# Substitutions in a minibinder against a DinB-like protein

The target is a bacterial DinB-like domain-containing protein.

Target sequence: MEAFMSETARLADQIRRAFEGDAWHGDSIKELLTGVTAETAAAKPIKDAHSIWELARHIAAWDDAVLRRIGGAAVELTRQQDFPPVKDTSPAAWRRALSYLDQTHSQLIKAVAAFPDSRLNDQAPGKTEDYYDFYYMFSGIVQHELYHAGQIALLKKALHPRTKT

Starting minibinder: GAYEFALEVVRALDNKVVSGNDGEPHRANFALEELEYYLEAADEEGEPQEDIEFTEAAIEKVKAFIDKMIDAKGYVFGAEAQ

Computed backbone of the complex, before any changes:
């Protein structure tokens, strides 16, 4: 009989899988972004849709927001913080964006795993809706990453329609 | 706030207090995001030119540190071989 995991350990495992791999839905964020160049990330092949780079920064911004809410801050992102503009499209800038995403997500996984189960029903800081507790938010990270993984996968196909990337 | 925290990270880099063992890559990345956010709003907020120029220099220092960490440690996104 396997040992029972805490609820937050189970949530952290699902968050880790959505980003790092062995996710239920398919390709994780990291798998999808592996090998994506700065040029591909910056491209906007679909009118009025975000680029892969914009999506990567958006994911990192919300991972950081959740991390700060775990620490007690009542974080709300402005439109500029929600989808930060991509101005410098150099390969070095892309590497820094990926480093930020990866490091922020790593800290988020650790923070969720360490979060006490007893607090999962606490309302998130700054939220007024009863359902917006930490359980809702942590499971929401998985959903958010799946949602944007689908967008990234479609963008990759639009940019490279005859080969998988 | 977050901007002042970012400036403390820059001071630590100047004094060589933030190293590969003592500093967190997340702190440097976070500082960069906050400094760039400051500059994006700086003209609209009427920030002093000297503060804008200081922030621009700070951004270059933080970028150099992050780039150096990435190069020196062999960091590659999705680096299962790391």
């Amino acid at each position: 009989m396997e040992a029972f995991m805490s609820e937050t350990a189970r949530l952290a495992d699902q968050i880790r899988r959505a980003f790092e791999g062995d996710a239920w839905h398919g390709d994780s964020i990291k798998e999808l972004l592996t090998g994506v160049t700065a040029e591909t990330a910056a491209a906007k092949p679909i009118k009025d849709a975000h680029s892969i780079w914009e999506l990567a920064r958006h994911i990192a911004a919300w991972d950081d927001a959740v991390l700060r809410r775990i620490g007690g801050a009542a974080v709300e992102l402005t439109r500029q913080q929600d989808f930060p503009p991509v101005k410098d499209t150099s390969p070095a800038a892309w590497r820094r964006a990926l480093s930020y995403l990866d490091q922020t997500h790593s800290q988020l996984i650790k923070a969720v795993a360490a979060f006490p189960d007893s607090r999962l029903n606490d309302q998130a800081p700054g939220k007024t809706e009863d359902y917006y507790d930490f359980y809702y938010m942590f499971s929401g990270i998985v959903q958010h990453e799946l949602y944007h993984a689908g967008q990234i996968a479609l963008l990759k196909k639009a940019l490279h329609p005859r080969t998988k990337t | 706030g977050a901007y002042e925290f970012a400036l403390e990270v820059v001071r630590a880099l100047d004094n060589k207090v933030v190293s590969g063992n003592d500093g967190e890559p997340h702190r440097a990345n976070f500082a960069l995001e906050e400094l760039e956010y400051y500059l994006e709003a700086a003209d609209e907020e009427g920030e002093p030119q000297e503060d804008i120029e200081f922030t621009e220099a700070a951004i270059e220092k933080v970028k150099a540190f992050i780039d150096k960490m990435i190069d020196a440690k062999g960091y590659v996104f999705g680096a299962e071989a790391q």

All structures and outcomes here come from comparing computed models of the complex, and none is measured.

## Step 1: E24D

Q: Binder E24, in helix 2, has no stable contact with the target. Would you keep the shorter acid of E24D or drop it?

A: Either way; predicted binding doesn't shift, and the start remains the working design. D24 also finds no partner, which probably explains the tie. A salt bridge appears between binder K63 and target D88, without evident benefit.

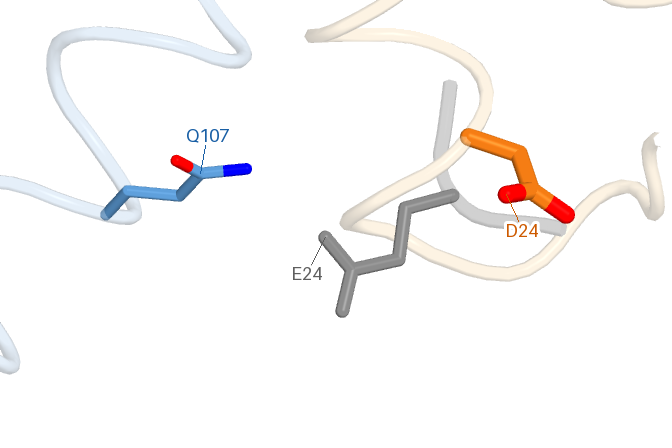
E24D with target Q107, showing the old side chain in gray, the new one in orange and the target in blue. These views use one predicted model apiece and draw its polar contacts as dashes; the text follows the consensus of the predictions, so the two can differ.

## Step 2: H26F

Q: Binder H26, in helix 2, rests against target Y100, Q103, T104 and Q107 and hydrogen-bonds to T104. Is binding preserved with H26F?

A: Yes, it is essentially preserved in the prediction, and the working design stays. F26 meets target Q103, T104 and Q107 but cannot make the side-chain hydrogen bond. Nonpolar packing may roughly repay that loss.

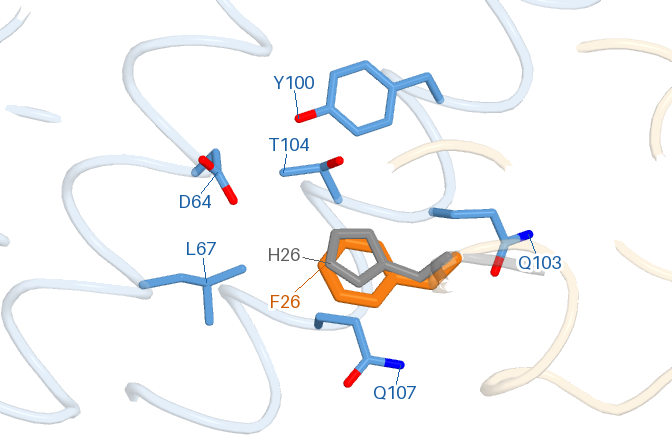
H26F with target D64, L67, Y100, Q103, T104 and Q107.

## Step 3: P25L

Q: Binder P25, in helix 2, lies against target Q103. Would P25L be preferred over the working design?

A: Yes, it is predicted to bind better and is carried forward. L25 still meets Q103. Elsewhere, binder K63 pairs with target D88, and binder F77 trades target F19 for T34. Leucine restores the backbone NH that proline lacks, so it may suit the helix better while fitting against the same neighbour.

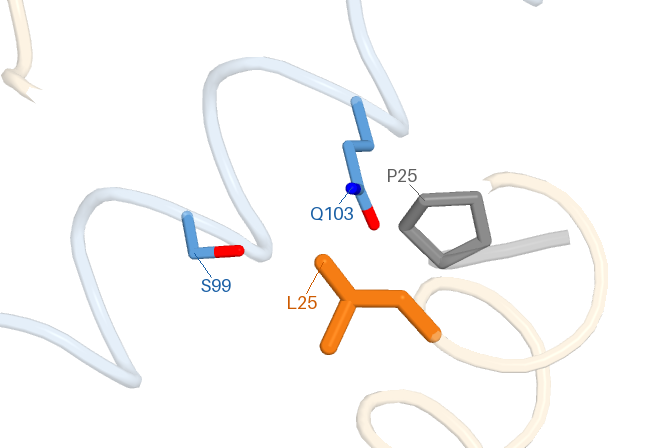
P25L with target S99 and Q103.

## Step 4: F77V/A81K

Q: Binder loop residue F77 nestles among target K30, L33, T34, L98 and D102, while binder A81, also in a loop, has no lasting partner. Would you keep F77V/A81K or drop it?

A: Drop it; predicted binding suffers. V77 reaches similar target residues, with F19 replacing T34, and K81 stays unengaged. Binder H26 loses a hydrogen bond to target Q107, and binder Y75 leaves target S99. Valine probably fills this partly hydrophobic site less well, though A81K may share the blame.

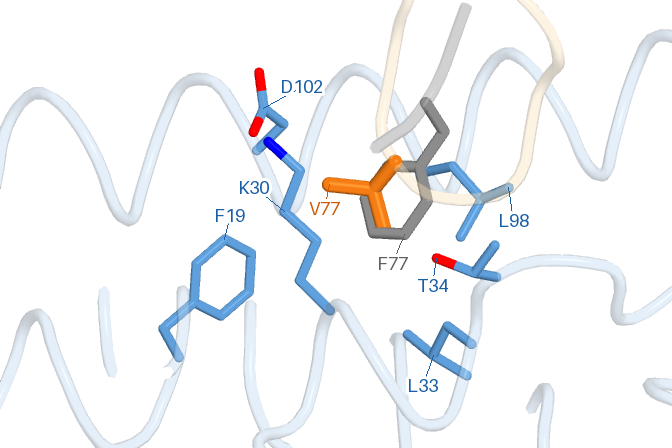
F77V with target F19, K30, L33, T34, L98 and D102.

## Step 5: L32F/I70K

Q: Binder L32, in helix 2, grazes target R96, and binder I70, in helix 3, sits against target R95 and R96. Is binding preserved with L32F/I70K?

A: No, predicted binding is greatly reduced, and the pair is dropped. The binder cannot be placed reliably, so its new contacts are unknown. Lysine beside two arginines could be repelled, or phenylalanine could crowd the interface; this step cannot separate the two.

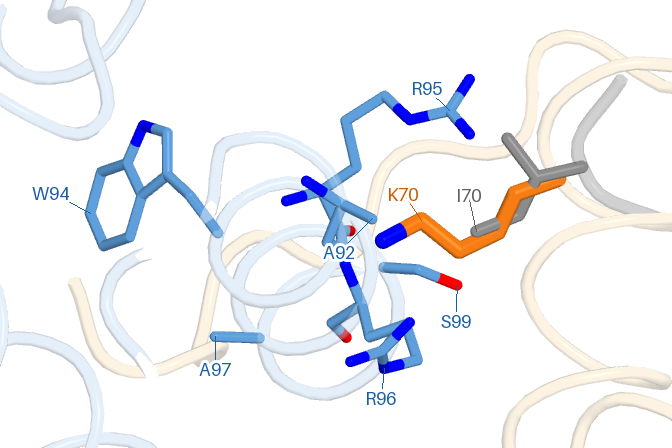
I70K laid onto the earlier design's pose, with target A92, W94, R95, R96, A97 and S99.

## Step 6: F77Y

Q: F77Y adds a hydroxyl to the binder ring that contacts target K30, L33, T34, L98 and D102. Would it be preferred over the working design?

A: No, the working design is predicted to bind better. Y77 hydrogen-bonds to the backbone of target L98, and its own backbone bonds to that of target G35. Binder E80 also reaches target R95. However, the T34 contact goes, as does the hydrogen bond from binder Y75 to target D102. Accommodating the hydroxyl may cost more than the new bonds return.

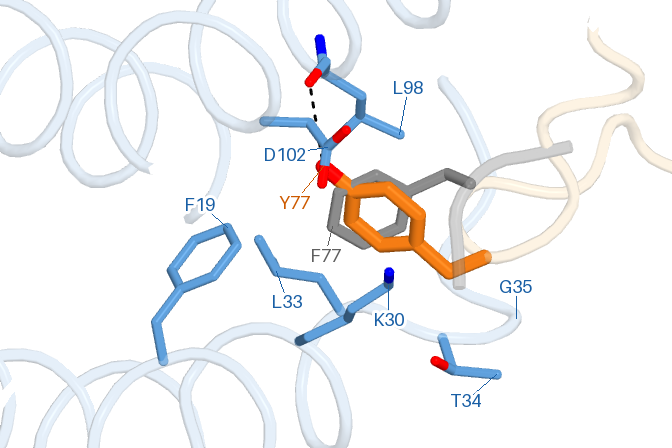
F77Y with target F19, K30, L33, T34, G35, L98 and D102.

## Step 7: G23E

Q: Binder G23, in helix 2, makes no consistent contact with the target. Would you keep G23E or drop it?

A: Either way; computed binding doesn't shift, so the working design is unchanged. E23 finds no stable partner either, and its charge presumably faces water.

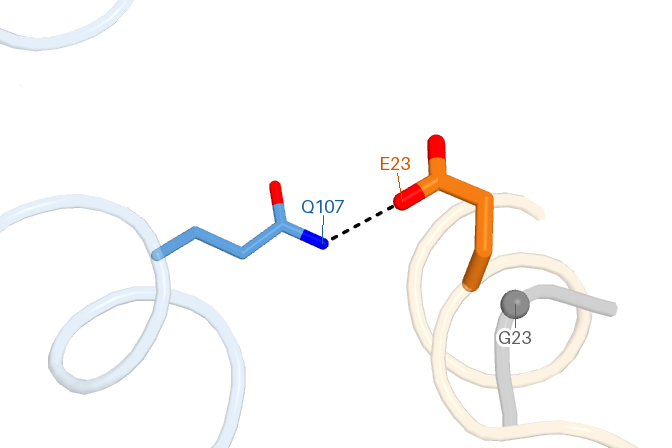
G23E with target Q107.

## Step 8: A41Q

Q: Binder A41, in helix 2, only brushes target Q80. Is binding preserved with A41Q?

A: Yes, predicted binding is essentially preserved, and A41 stays. The longer glutamine still only skims Q80, suggesting a peripheral position. Binder H26 picks up target Y100 and binder F77 picks up target F19, with no net gain.

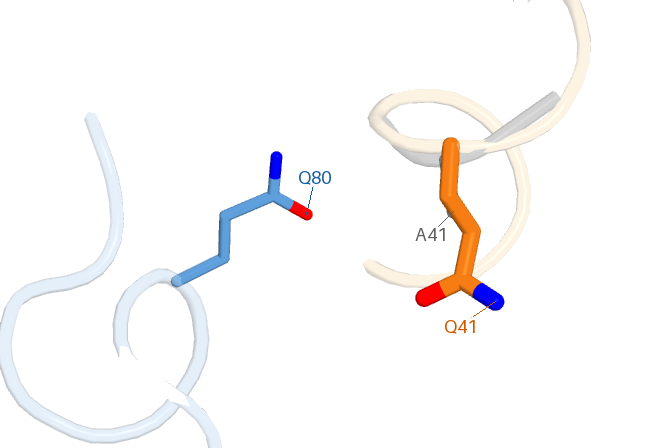
A41Q with target Q80.

## Step 9: K63W

Q: Binder K63, in helix 3, forms a salt bridge with target D88 and lies against the similarly charged target R96. Would K63W be preferred over the working design?

A: No, the working design is predicted to bind far better. The variant yields no trustworthy arrangement of the complex. Losing the salt bridge and adding a bulky ring plausibly outweigh any relief from repulsion.

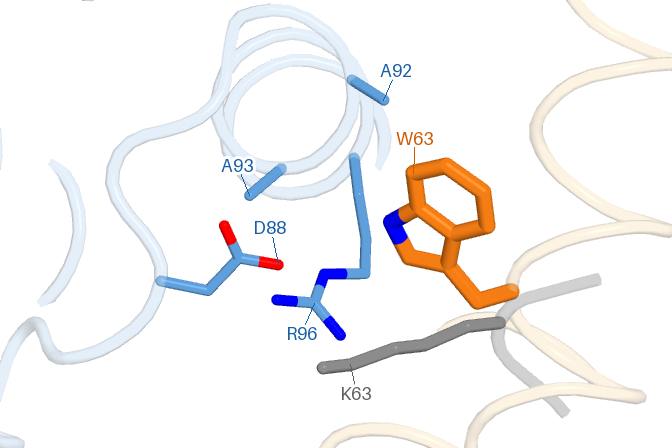
K63W with target D88, A92, A93 and R96.

## Step 10: H26R

Q: In the working design, binder H26 contacts target Q103, T104 and Q107, hydrogen-bonding to Q107. Would you keep H26R or drop it?

A: Drop it; modelled binding suffers. R26 keeps those partners and adds target Y100, a salt bridge to target D64 and a backbone hydrogen bond to Q103. Yet binder E33, Y37 and Y75 lose their packing against target Y100, Q81 and S99, respectively. The long arginine may gain locally at the expense of the wider fit.

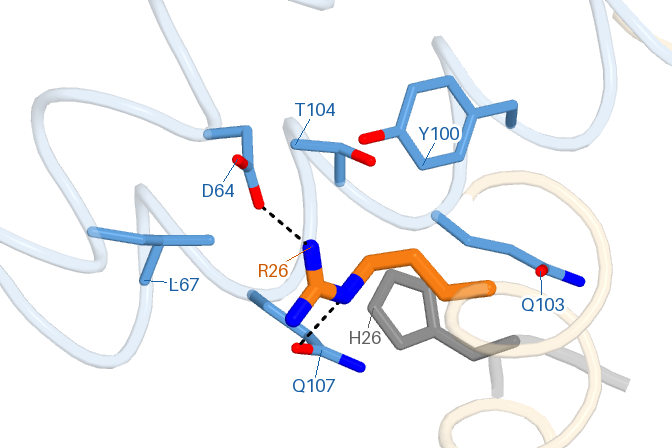
H26R with target D64, L67, Y100, Q103, T104 and Q107.

## Step 11: L32A/F77W

Q: Binder L32 lightly touches target R96, and binder F77 sits among target K30, L33, T34, L98 and D102. Is binding preserved with L32A/F77W?

A: No, predicted binding is reduced, and neither substitution is kept. A32 has no stable contact. W77 gains target F19 and L101 and a hydrogen bond to the K30 backbone, but loses T34. The larger ring may fit awkwardly, or trimming L32 may weaken the binder's own packing; the contacts don't settle which.

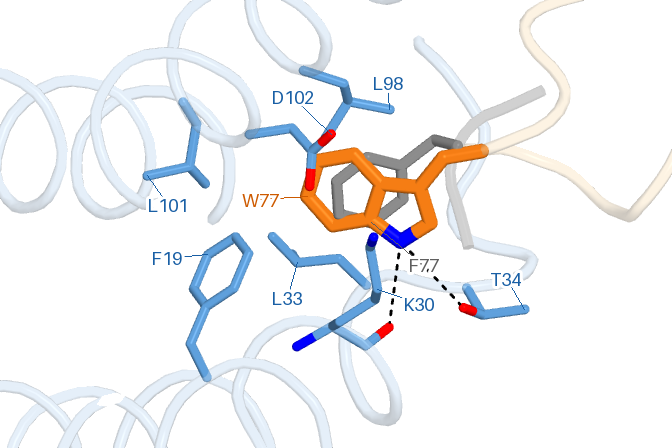
F77W with target F19, K30, L33, T34, L98, L101 and D102.

## Step 12: H26F/I70L

Q: Binder H26 meets target Q103, T104 and Q107, with a hydrogen bond to Q107, and binder I70 leans on target R95 and R96. Would H26F/I70L be preferred over the working design?

A: Yes, it is predicted to bind better, and both substitutions are carried forward. F26 contacts Q103 and T104, and its backbone hydrogen-bonds to Q103. L70 keeps both arginines and adds target S99. Target R95 also gains a backbone hydrogen bond from binder D67 and packing from binder Y75. Leucine's shape may seat helix 3 better. H26F alone is neutral in step 2, which points toward I70L, but that comparison lacks L25 and I70L is not tested alone.

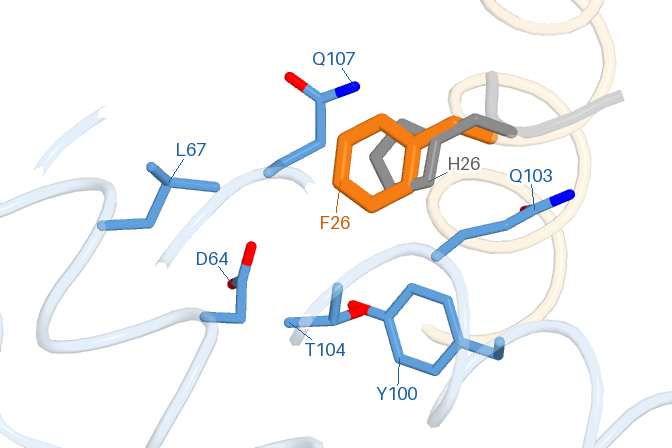
H26F with target D64, L67, Y100, Q103, T104 and Q107.

## Step 13: L70Q/D71Q

Q: In helix 3, binder L70 contacts target R95, R96 and S99, and binder D71 forms a salt bridge with R95. Would you keep L70Q/D71Q or drop it?

A: Drop it; predicted binding suffers badly. The binder shifts on the target, Q70 only grazes R95 and S99, and Q71 has no lasting partner. Binder D67 loses its backbone bond to R95 and its packing against R96, and binder E36 loses its salt bridge to target R57. Removing nonpolar packing and a complementary charge together probably loosens helix 3, though each one's share is unknown.

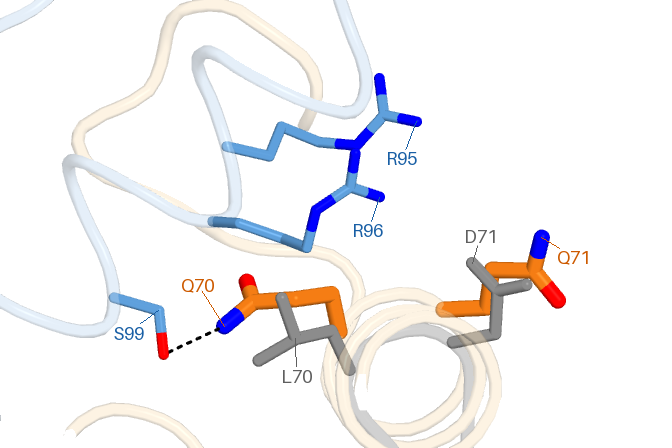
L70Q/D71Q with target R95, R96 and S99.

## Step 14: E80D

Q: Binder loop residue E80 has no regular partner on the target. Is binding preserved with E80D?

A: Yes, it is expected to be essentially preserved, and E80 stays. D80 keeps the charge and just brushes target K30, apparently too lightly to matter.

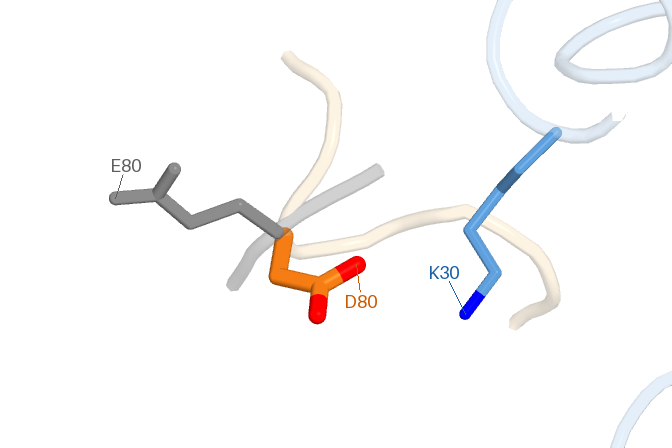
E80D with target K30.

## Step 15: G23E

Q: Binder G23 still lacks a stable target contact, and the working design now carries F26 and L70. Would G23E be preferred over it?

A: Yes, it is predicted to bind better and is carried forward. E23 only grazes target Q107. Binder Y75 gains a hydrogen bond to the backbone of target S99, while binder D67 stops packing against target R96. These contacts explain little. Glutamate may steady helix 2 better than glycine, but the tie in step 7 suggests that any benefit depends on the surrounding sequence.

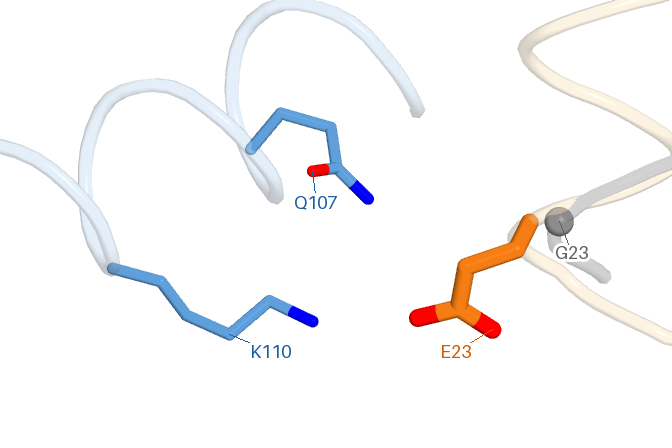
G23E with target Q107 and K110.

## Step 16: F30V

Q: Binder F30, in helix 2, rests against target D64. Would you keep F30V or drop it?

A: Either way; predicted binding doesn't shift, and F30 stays. V30 lightly touches target D64, R68 and Y100. Binder E34 gains a salt bridge with R68 but nears the similarly charged D64, and binder F26 loses Y100. These gains and losses may cancel.

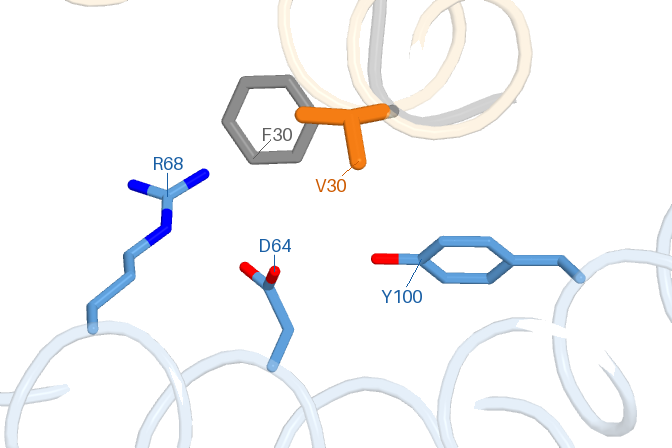
F30V with target D64, R68 and Y100.

## G23E/P25L/H26F/I70L and what the target wants

The best design overall comes from step 15. It carries G23E/P25L/H26F/I70L and is predicted to bind far better than the start, with a confidently modelled interface.

Final sequence: GAYEFALEVVRALDNKVVSGNDEELFRANFALEELEYYLEAADEEGEPQEDIEFTEAAIEKVKAFIDKMLDAKGYVFGAEAQ

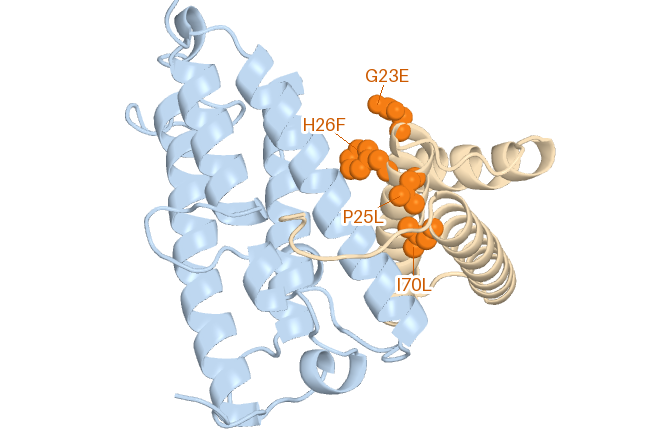
The final complex, with the target in pale blue, the binder in pale orange and the side chains that differ from the start as orange spheres.

On binder helix 3, the predictions favor a nonpolar side chain among complementary charges. Binder L70 lies against target R95, R96 and S99, and binder I66 against R96. Binder K63, D67 and D71 pair with target D88, R96 and R95, respectively. The largest predicted losses all involve this face: K63W, and the paired substitutions that put lysine or glutamine at position 70.

On binder helix 2, they favor leucine at 25 against target Q103 and, alongside F26 and L70, glutamate at 23. Position 26 accepts histidine or phenylalanine beside target Q103, T104 and Q107, while arginine fares worse. Binder N29 hydrogen-bonds to target S99, binder E33 and E36 pair with target R57, and binder E40 pairs with target K87, though no step tests these positions.

In the binder loop, they favor phenylalanine at 77, against target L33 and L98, with the untested binder Y75 hydrogen-bonding nearby. Tyrosine at 77 is best avoided, and valine and tryptophan also fare worse, although each comes with a second substitution. As Y77 and R26 illustrate, new polar contacts need not improve predicted binding when others are lost elsewhere.